The target is a META domain-containing protein from a Methanomassiliicoccales archaeon.

Target sequence: MNSNKSSLPVIDRIWSLEEMVLGKRTLKAEKGLFTLFLEVDGNARMRVDCNRAHGSYRLRKDSLSFGPLAATRAYCGGESLHDHFLQLIEATHSYKIQGDRLTLISLDGMLIFSPLG

Starting nanobody, numbered sequentially along the chain: QVQLQESGGGSVQPGGSLTLSCAASGYIENILAMGWFRQAPGKENEGVAAILIDSGKTTYADSVKGRFTISRDNAKDTVYLRMNSLKPEDTAIYYCASFVYDLDTGRLKSYWGQGTQVTVSS

The two are predicted to dock like this:
């Protein structure tokens, strides 16, 4: 990569959800509870609260989208962000990196991640 | 801080057209995206259309694709929603929103207008 700025690579990095924007609401997530890892081979892997999910992804210059997700189906509790997280992942069409933050962008809302490690 | 002012709402018969506008003012330099959201009585707030400021990329809800067009006037910091072929199901309060990076924290903040009513009825 020929960028001379402190951009982080999106792929091959564990991203931990910091917060979620749903309409007028901003909801914080516990570090490590929701994670995203984009494998080099085009497969995405996720922790989704008490569950795990995976599916394909497509990454282009300014776009990111996910194919259908396969997930475990344990009940994570009524206060869990589980369903909202999956909704926003599945709706994602774009992304932006600024500093050490990855933002996934959809019409339904946004997911803001920071590196886990 | 960003202030948003919507205008252009009103009543129209099915098949009619309206154009909504949203003027942004204040600290507008770090706006990531602007968009239109709507809320019908008893329904959740839903996204209608959005535009990314840097790229100009637009996104639409499936229910409005082909009928609604979002556009931006960079010179006036104004975003428009042209709504054609309106249906009774489009009746809602329409809100303009902007999503802004806080440069100090890297956090995303949202700013919302007061809303403008669109009513589509026979």
């Amino acid at each position: 990569m020929n960028s001379n700025k402190s951009s982080l690579p999106v792929i091959d990095r564990i991203w931990s959800l910091e917060e979620m924007v749903l309409g007028k609401r901003t909801l914080k997530a516990e570090k490590g509870l929701f994670t995203l890892f984009l494998e080099v081979d085009g497969n995405a892997r996720m922790r989704v609260d008490c569950n795990r999910a995976h599916g394909s992804y497509r990454l282009r210059k300014d776009s990111l989208s996910f194919g259908p997700l396969a997930a475990t189906r344990a009940y994570c509790g009524g206060e869990s962000l589980h369903d909202h997280f999956l909704q926003l992942i599945e709706a994602t069409h774009s992304y932006k990196i600024q500093g050490d933050r990855l933002t996934l962008i959809s019409l339904d809302g946004m997911l803001i991640f920071s590196p886990l490690g | 801080q960003v202030q948003l002012q919507e205008s252009g709402g009103g009543s129209v018969q099915p098949g009619g057209s309206l154009t909504l506008s949203c003027a942004a003012s204040g600290y507008i330099e770090n706006i990531l995206a602007m968009g239109w959201f709507r809320q019908a009585p008893g329904k959740e707030n839903e996204g209608v259309a959005a535009i990314l400021i840097d790229s100009g990329k637009t996104t639409y809800a499936d229910s409005v694709k082909g009928r609604f067009t979002i556009s931006r006037d960079n010179a006036k910091d104004t975003v428009y929603l042209r709504m054609n072929s309106l249906k009774p199901e489009d009746t809602a309060i329409y809100y303009c929103a902007s999503f802004v990076y806080d440069l100090d924290t890297g956090r995303l903040k949202s700013y919302w207008g007061q809303g403008t009513q669109v009513t589509v009825s026979s």

All structures and effects reported here come from computational prediction, and none was measured.

## Mutant 1: Y101W

Tyr101, in the binder's CDR3, rested against the target's Gln98. Y101W was predicted to leave binding essentially unchanged, so the starting design remained the reference. The tryptophan hydrogen-bonded to Gln98 and spread over target residues Gln98, Arg101 and Thr103. This polar patch apparently had room for a larger ring but offered little reward for it.

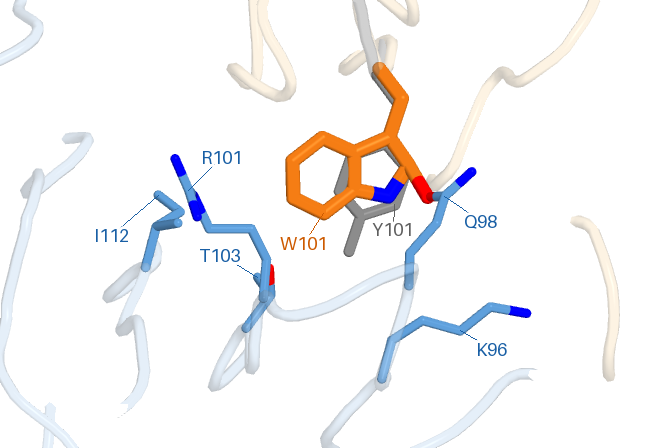
Y101W near target Lys96, Gln98, Arg101, Thr103 and Ile112, with the old side chain gray, the new one orange and target residues blue. Each close-up shows one of several predicted models, with close polar atoms joined by dashes; the discussion ignores those that don't recur across predictions.

## Mutant 2: S110Y

Ser110 of CDR3 only grazed the target's Gly23. S110Y was predicted to impair binding severely and was dropped. No reliable pose emerged, so there were no new contacts to interpret. One possibility is that a bulky ring could not fit beside the target's Gly23 loop.

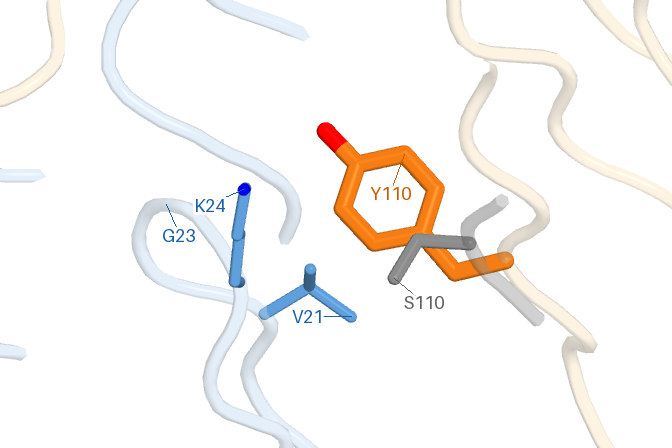
S110Y with target Val21, Gly23 and Lys24.

## Mutant 3: A33Q and K57I

In CDR1, Ala33 made marginal contact with the target's Met110, while Lys57 in CDR2 hydrogen-bonded to the target's Ser94 and the backbone of His93. Together, A33Q and K57I were expected to enhance affinity, and this mutant became the reference.

Gln33 lay against Met110, whereas Ile57 gave up the lysine's hydrogen bonds and just brushed target Asp62 and Ser94. Elsewhere, binder Phe37 met target Gly23, the binder's Gly47 backbone bonded to target Asp108, and binder Tyr101 bonded to the backbone of target Gln98. The spread of these gains suggested that the whole nanobody had settled more closely, though neither mutation could be credited alone.

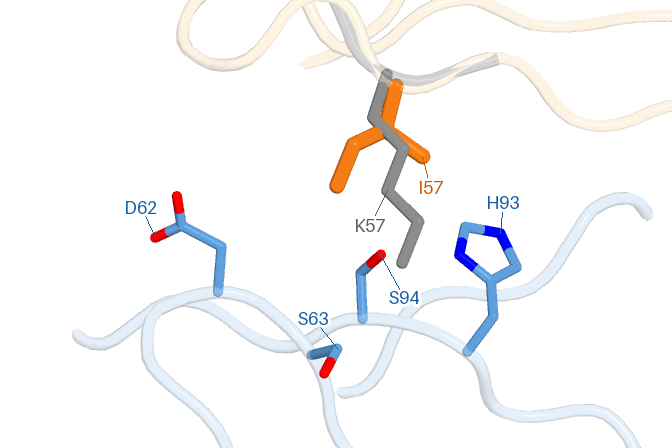
K57I with target Asp62, Ser63, His93 and Ser94.

## Mutant 4: D54A and L108F

Asp54 in CDR2 formed a salt bridge with the target's Lys96, and Leu108 in CDR3 sat on the target's Met110 and Ile112. D54A with L108F was predicted to destabilize the complex, and neither was kept.

Ala54 had no lasting contact, while Phe108 retained both of the leucine's partners. Binder Gln33 turned toward target His93 and Ser106, binder Leu32 and Gln33 both left Met110, and binder Thr59 lost its hydrogen bond to His93. Removing the salt bridge was a plausible cause, but the pair did not isolate it.

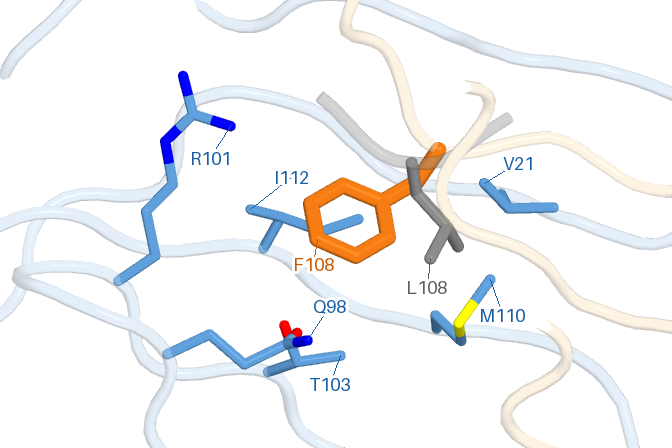
L108F with target Val21, Gln98, Arg101, Thr103, Met110 and Ile112.

## Mutant 5: Y101W

In the current reference, binder Tyr101 touched the target's Gln98 and Arg101 and bonded to the Gln98 backbone. Retried in this setting, Y101W again performed on a par with the reference in silico and was set aside. The tryptophan bonded to Gln98 and traded Arg101 for target Thr103, seemingly an even exchange.

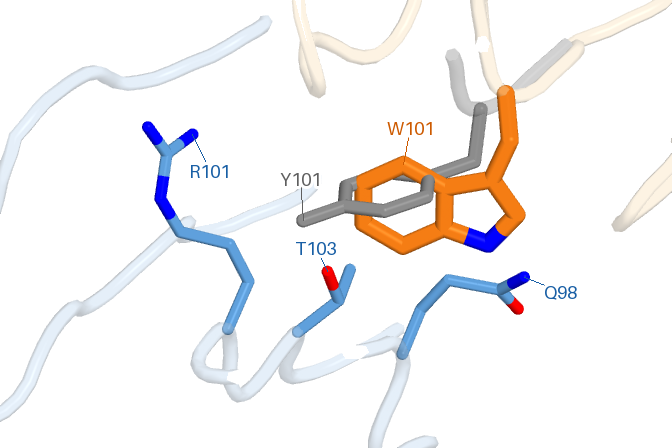
Y101W with target Gln98, Arg101 and Thr103.

## Mutant 6: L108Y

Binder Leu108 covered the hydrophobic pair of target Met110 and Ile112. No clear change in affinity was expected from L108Y, and the leucine stayed. The tyrosine kept both contacts and extended to target Thr103, while the other binder residues shifted just as in mutant 4. Since an aromatic ring and those shifts were tolerated here, D54A became the likelier source of that earlier loss.

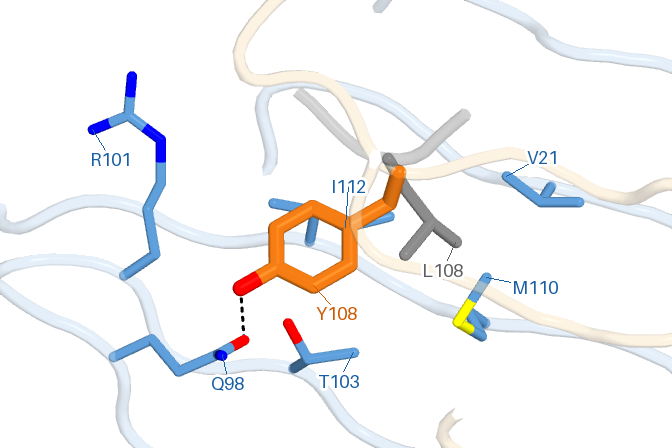
L108Y with target Val21, Gln98, Arg101, Thr103, Met110 and Ile112.

## Mutant 7: T59Q

Thr59 in CDR2 both leaned on and hydrogen-bonded to the target's His93. T59Q was predicted to be neutral and was not adopted. Gln59 stayed against the histidine without the hydrogen bond, and the backbone of binder Leu108 gained a bond to target Glu19. Either the bond to His93 was worth little or the new one made up for it.

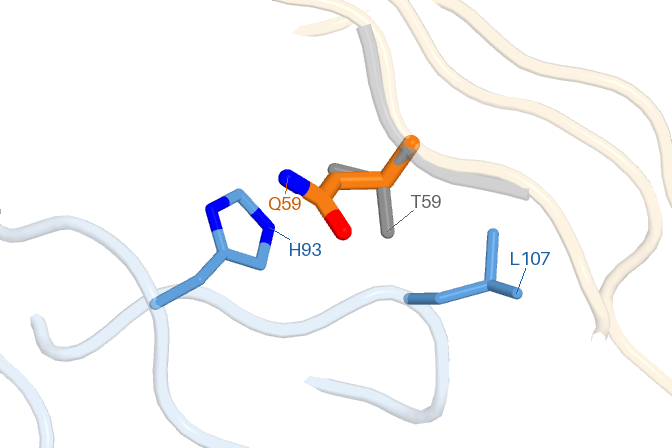
T59Q with target His93 and Leu107.

## Mutant 8: T59V and T105P

T59V replaced the hydroxyl of binder Thr59, the partner of target His93, with a methyl group. T105P altered a CDR3 residue that scarcely reached the target's Arg101. The predicted stability of the complex hardly moved, and the reference stood.

Val59 touched target His93 and Leu107, and Pro105 made no steady contact. Binder Gln33 moved from target Met110 toward His93, Ile105 and Ser106, while binder Leu32 and Leu52 lost hydrophobic contacts. The result again suggested that position 59 could do without its hydrogen bond.

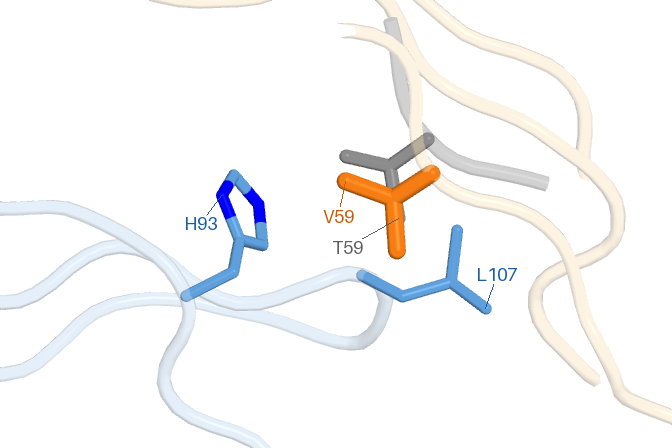
T59V with target His93 and Leu107.

## Mutant 9: Q33Y and T59H

Binder Gln33 lay on target Met110, and binder Thr59 engaged target His93. The combination of Q33Y and T59H underperformed the reference in silico and was discarded.

Locally the interface looked richer. Tyr33 covered target Ile105 and Met110 and bonded to the Ser106 backbone, while His59 bonded to target His93 and Ser94. However, the framework contacts of binder Phe37 with target Gly23 and binder Gly47 with target Asp108 disappeared, as did that of binder Leu32 with Met110. One or both rings may have propped the framework away from the target.

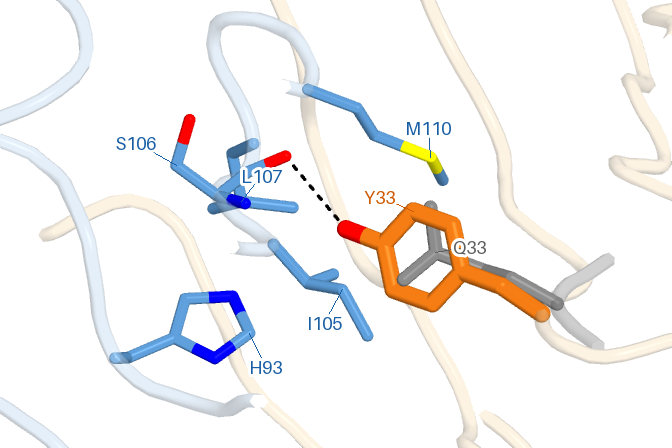
Q33Y with target His93, Ile105, Ser106, Leu107 and Met110.

## Mutant 10: A50V

Ala50 in CDR2 was just within reach of the target's Leu107. A50V was expected to reduce affinity, so the alanine was retained. Val50 made fuller contact with Leu107, but the same framework contacts of binder Phe37 and Gly47 were lost. The branched side chain probably acted as a wedge, gaining one hydrophobic contact at the expense of the wider fit.

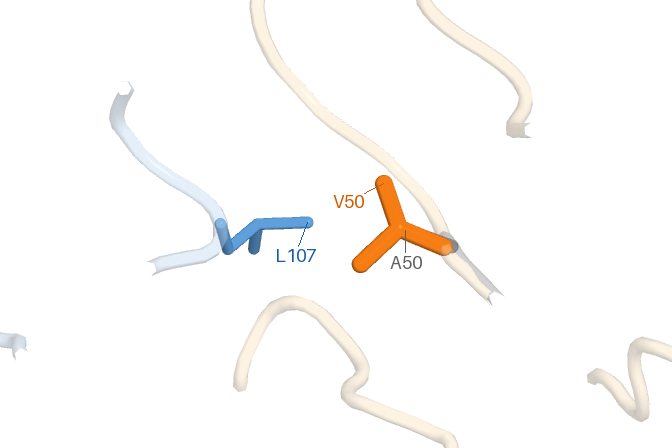
A50V with target Leu107.

## Mutant 11: Y101R

Y101R put a positive charge in place of binder Tyr101, which lay against the target's Gln98 and Arg101. Binding was predicted to stay about the same, and the mutation was not carried forward. The new arginine preserved the bond to the Gln98 backbone and reached target Ile112, but it sat close to the target's own Arg101. Repulsion may have offset the added contact, or this position may simply have mattered little.

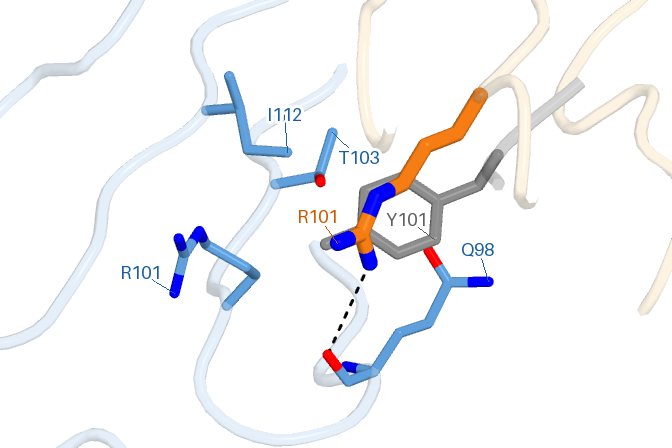
Y101R with target Gln98, Arg101, Thr103 and Ile112.

## Mutant 12: S55L and G106P

Ser55 in CDR2 skimmed target Asp62, and Gly106 in CDR3 skimmed target Arg101 and Ile112. Introducing S55L and G106P was predicted to impair binding, and the reference was kept.

Leu55 pressed on Asp62 and Pro106 on Arg101. Binder Tyr101 lost its bond to the target's Gln98 backbone, and binder Arg107 no longer lay against target Glu19, although CDR3 gained other contacts. Proline may have constrained the loop, or leucine may have been a poor neighbour for a carboxylate; the two effects could not be separated.

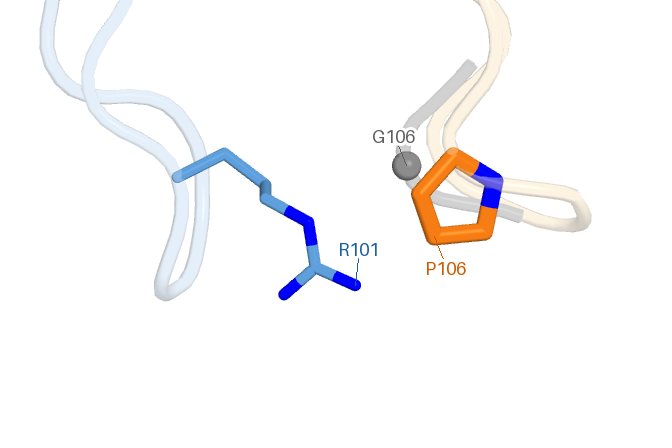
G106P with target Arg101.

## Mutant 13: L108V

L108V shortened the binder side chain resting on target Met110 and Ile112. This mutation was predicted to stabilize the complex, making it the new reference.

Val108 held both hydrophobic contacts, and its backbone hydrogen-bonded to target Glu19. Binder Gln33 bonded to the target's Ser106 backbone and binder Leu52 reached target His93, while binder Leu32 left target Ile105. Both hydrogen bonds had also appeared in neutral mutants, so they were not the whole explanation. A compact, β-branched residue may have let CDR3 lie more comfortably against the target's strands than leucine or tyrosine did.

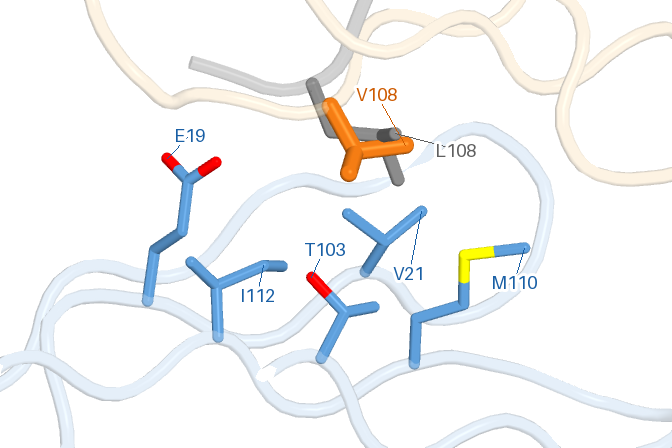
L108V with target Glu19, Val21, Thr103, Met110 and Ile112.

## Mutant 14: G106K

Binder Gly106 had only faint contact with target Arg101 and Ile112. In silico, G106K was roughly level with the reference, which stayed in place. Lys106 formed a salt bridge with target Asp100 but also lay against the positively charged Arg101, and binder Tyr101 lost its bond to the target's Gln98 backbone. Gains and losses plausibly cancelled on this patch of mixed charge.

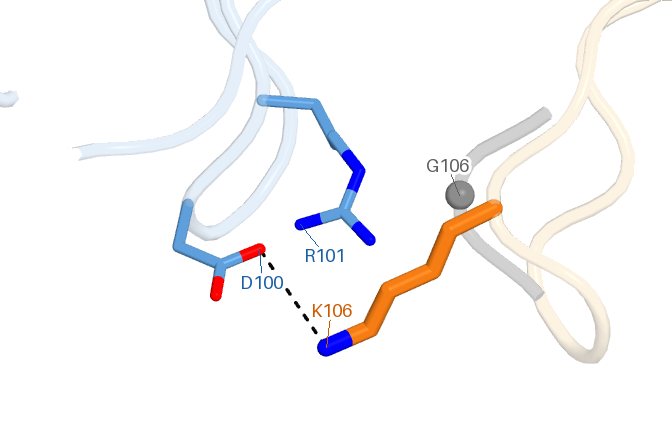
G106K with target Asp100 and Arg101.

## Mutant 15: F99H and G106F

Phe99 in CDR3 spanned the target's Val21 and Met110, while binder Gly106 sat loosely beside target Arg101 and Ile112. F99H with G106F was expected to reduce affinity sharply, and both were rejected.

His99 kept Met110 but lost Val21, Phe106 leaned on Arg101, and binder Gln33 lost its bond to the target's Ser106 backbone. Because position 106 had tolerated lysine, the smaller, more polar ring at hydrophobic position 99 was the stronger suspect, although G106F was never tested alone.

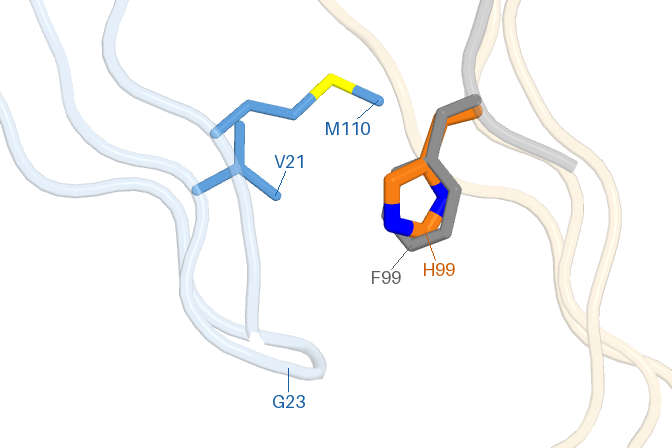
F99H with target Val21, Gly23 and Met110.

## Mutant 16: L52V

Leu52 in CDR2 was in contact with the target's His93 and Ile105. L52V was predicted to improve binding, and the mutant took over as the reference.

Val52 only lightly touched target His93, Ser94 and Ile105. Binder Val108 gained target Val21, and binder Thr59 lost its hydrogen bond to His93. These contacts did not readily explain the gain, though a shorter side chain may have relieved crowding.

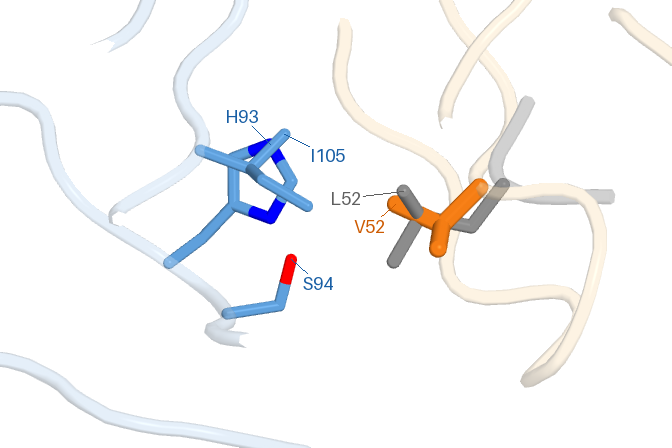
L52V with target His93, Ser94 and Ile105.

## Mutant 17: Y101Q

Y101Q removed the binder's aromatic ring from target Gln98 and Arg101, along with its bond to the Gln98 backbone. The mutation had no appreciable effect on predicted affinity, and the tyrosine was retained. Gln101 bonded to target Thr103 instead, while binder Leu103 moved onto Gln98. Like tryptophan and arginine, glutamine seemed to find an equivalent arrangement on this polar surface.

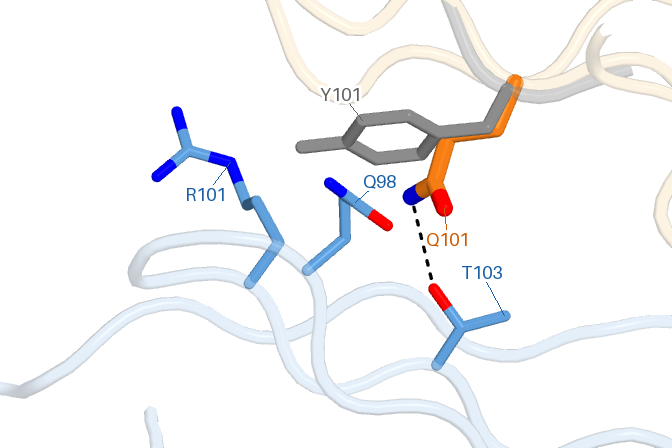
Y101Q with target Gln98, Arg101 and Thr103.

## Mutant 18: L32F and Y101W

Leu32 in CDR1 lay against target Lys96 and Met110, and binder Tyr101 against target Gln98 and Arg101. L32F combined with Y101W was predicted to destabilize the complex greatly and was not kept.

Phe32 added target Ile105, and Trp101 kept the tyrosine's neighbours. Yet binder Gln33, Phe37 and Phe99 lost their hold on target Ser106, Asp108 and Val21, respectively. Y101W had twice been neutral in earlier references, which pointed to crowding by Phe32, alone or together with the tryptophan.

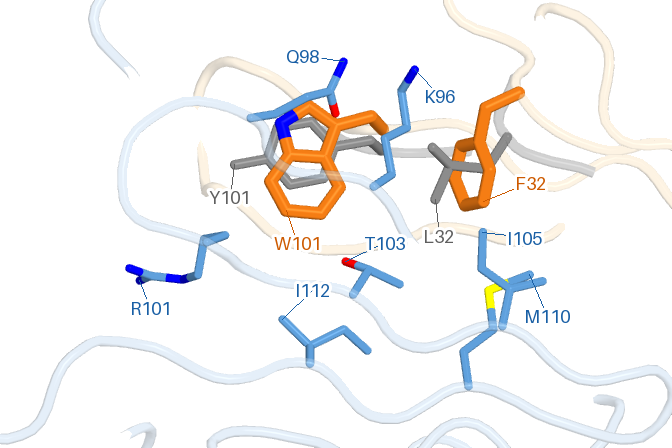
L32F and Y101W with target Lys96, Gln98, Arg101, Thr103, Ile105, Met110 and Ile112.

## What the predictions favor

The best design was mutant 16, carrying A33Q, L52V, K57I and L108V. It far outperformed the starting nanobody in silico, and its interface was predicted with confidence.

Final sequence: QVQLQESGGGSVQPGGSLTLSCAASGYIENILQMGWFRQAPGKENEGVAAIVIDSGITTYADSVKGRFTISRDNAKDTVYLRMNSLKPEDTAIYYCASFVYDLDTGRVKSYWGQGTQVTVSS

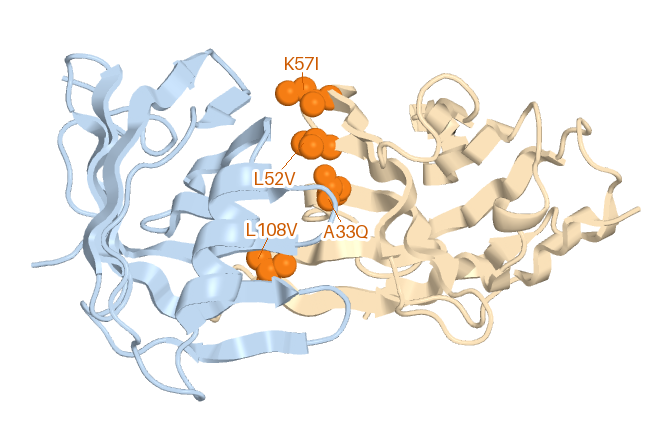
The final complex, with the target pale blue, the binder pale orange and side chains that differ from the start as orange spheres.

The predictions favored close-fitting hydrophobic cover for the target's Val21, Met110 and Ile112, supplied by binder Leu32, Phe99 and Val108. Valine was preferred to leucine at binder positions 52 and 108, the only single mutations predicted to improve binding. Gln33 and Ile57 helped as a pair, ending up against target Ile105 and Ser106, and Asp62 and Ser63, respectively.

Around that core, the models retained salt bridges from binder Asp54 to target Lys96 and from binder Arg107 to target Glu19, though neither was tested in isolation. Framework residues Phe37, Gly47 and Trp112 engaged the target loops at Gly23, Lys24 and Asp108, and losing some of these contacts repeatedly accompanied poorer predictions. Binder position 101 accepted varied side chains capable of hydrogen bonding, and position 59 touched target His93 without needing to bond to it.

The predictions argued against added bulk at binder positions 50 and 110. Less certainly, since the evidence came from paired mutations, they disfavored aromatic rings at 32 and 33, histidine at 99, proline at 106 and loss of the acid at 54. Overall, they favored side chains small enough to let loops and framework sit against the target together over larger ones that added a local contact.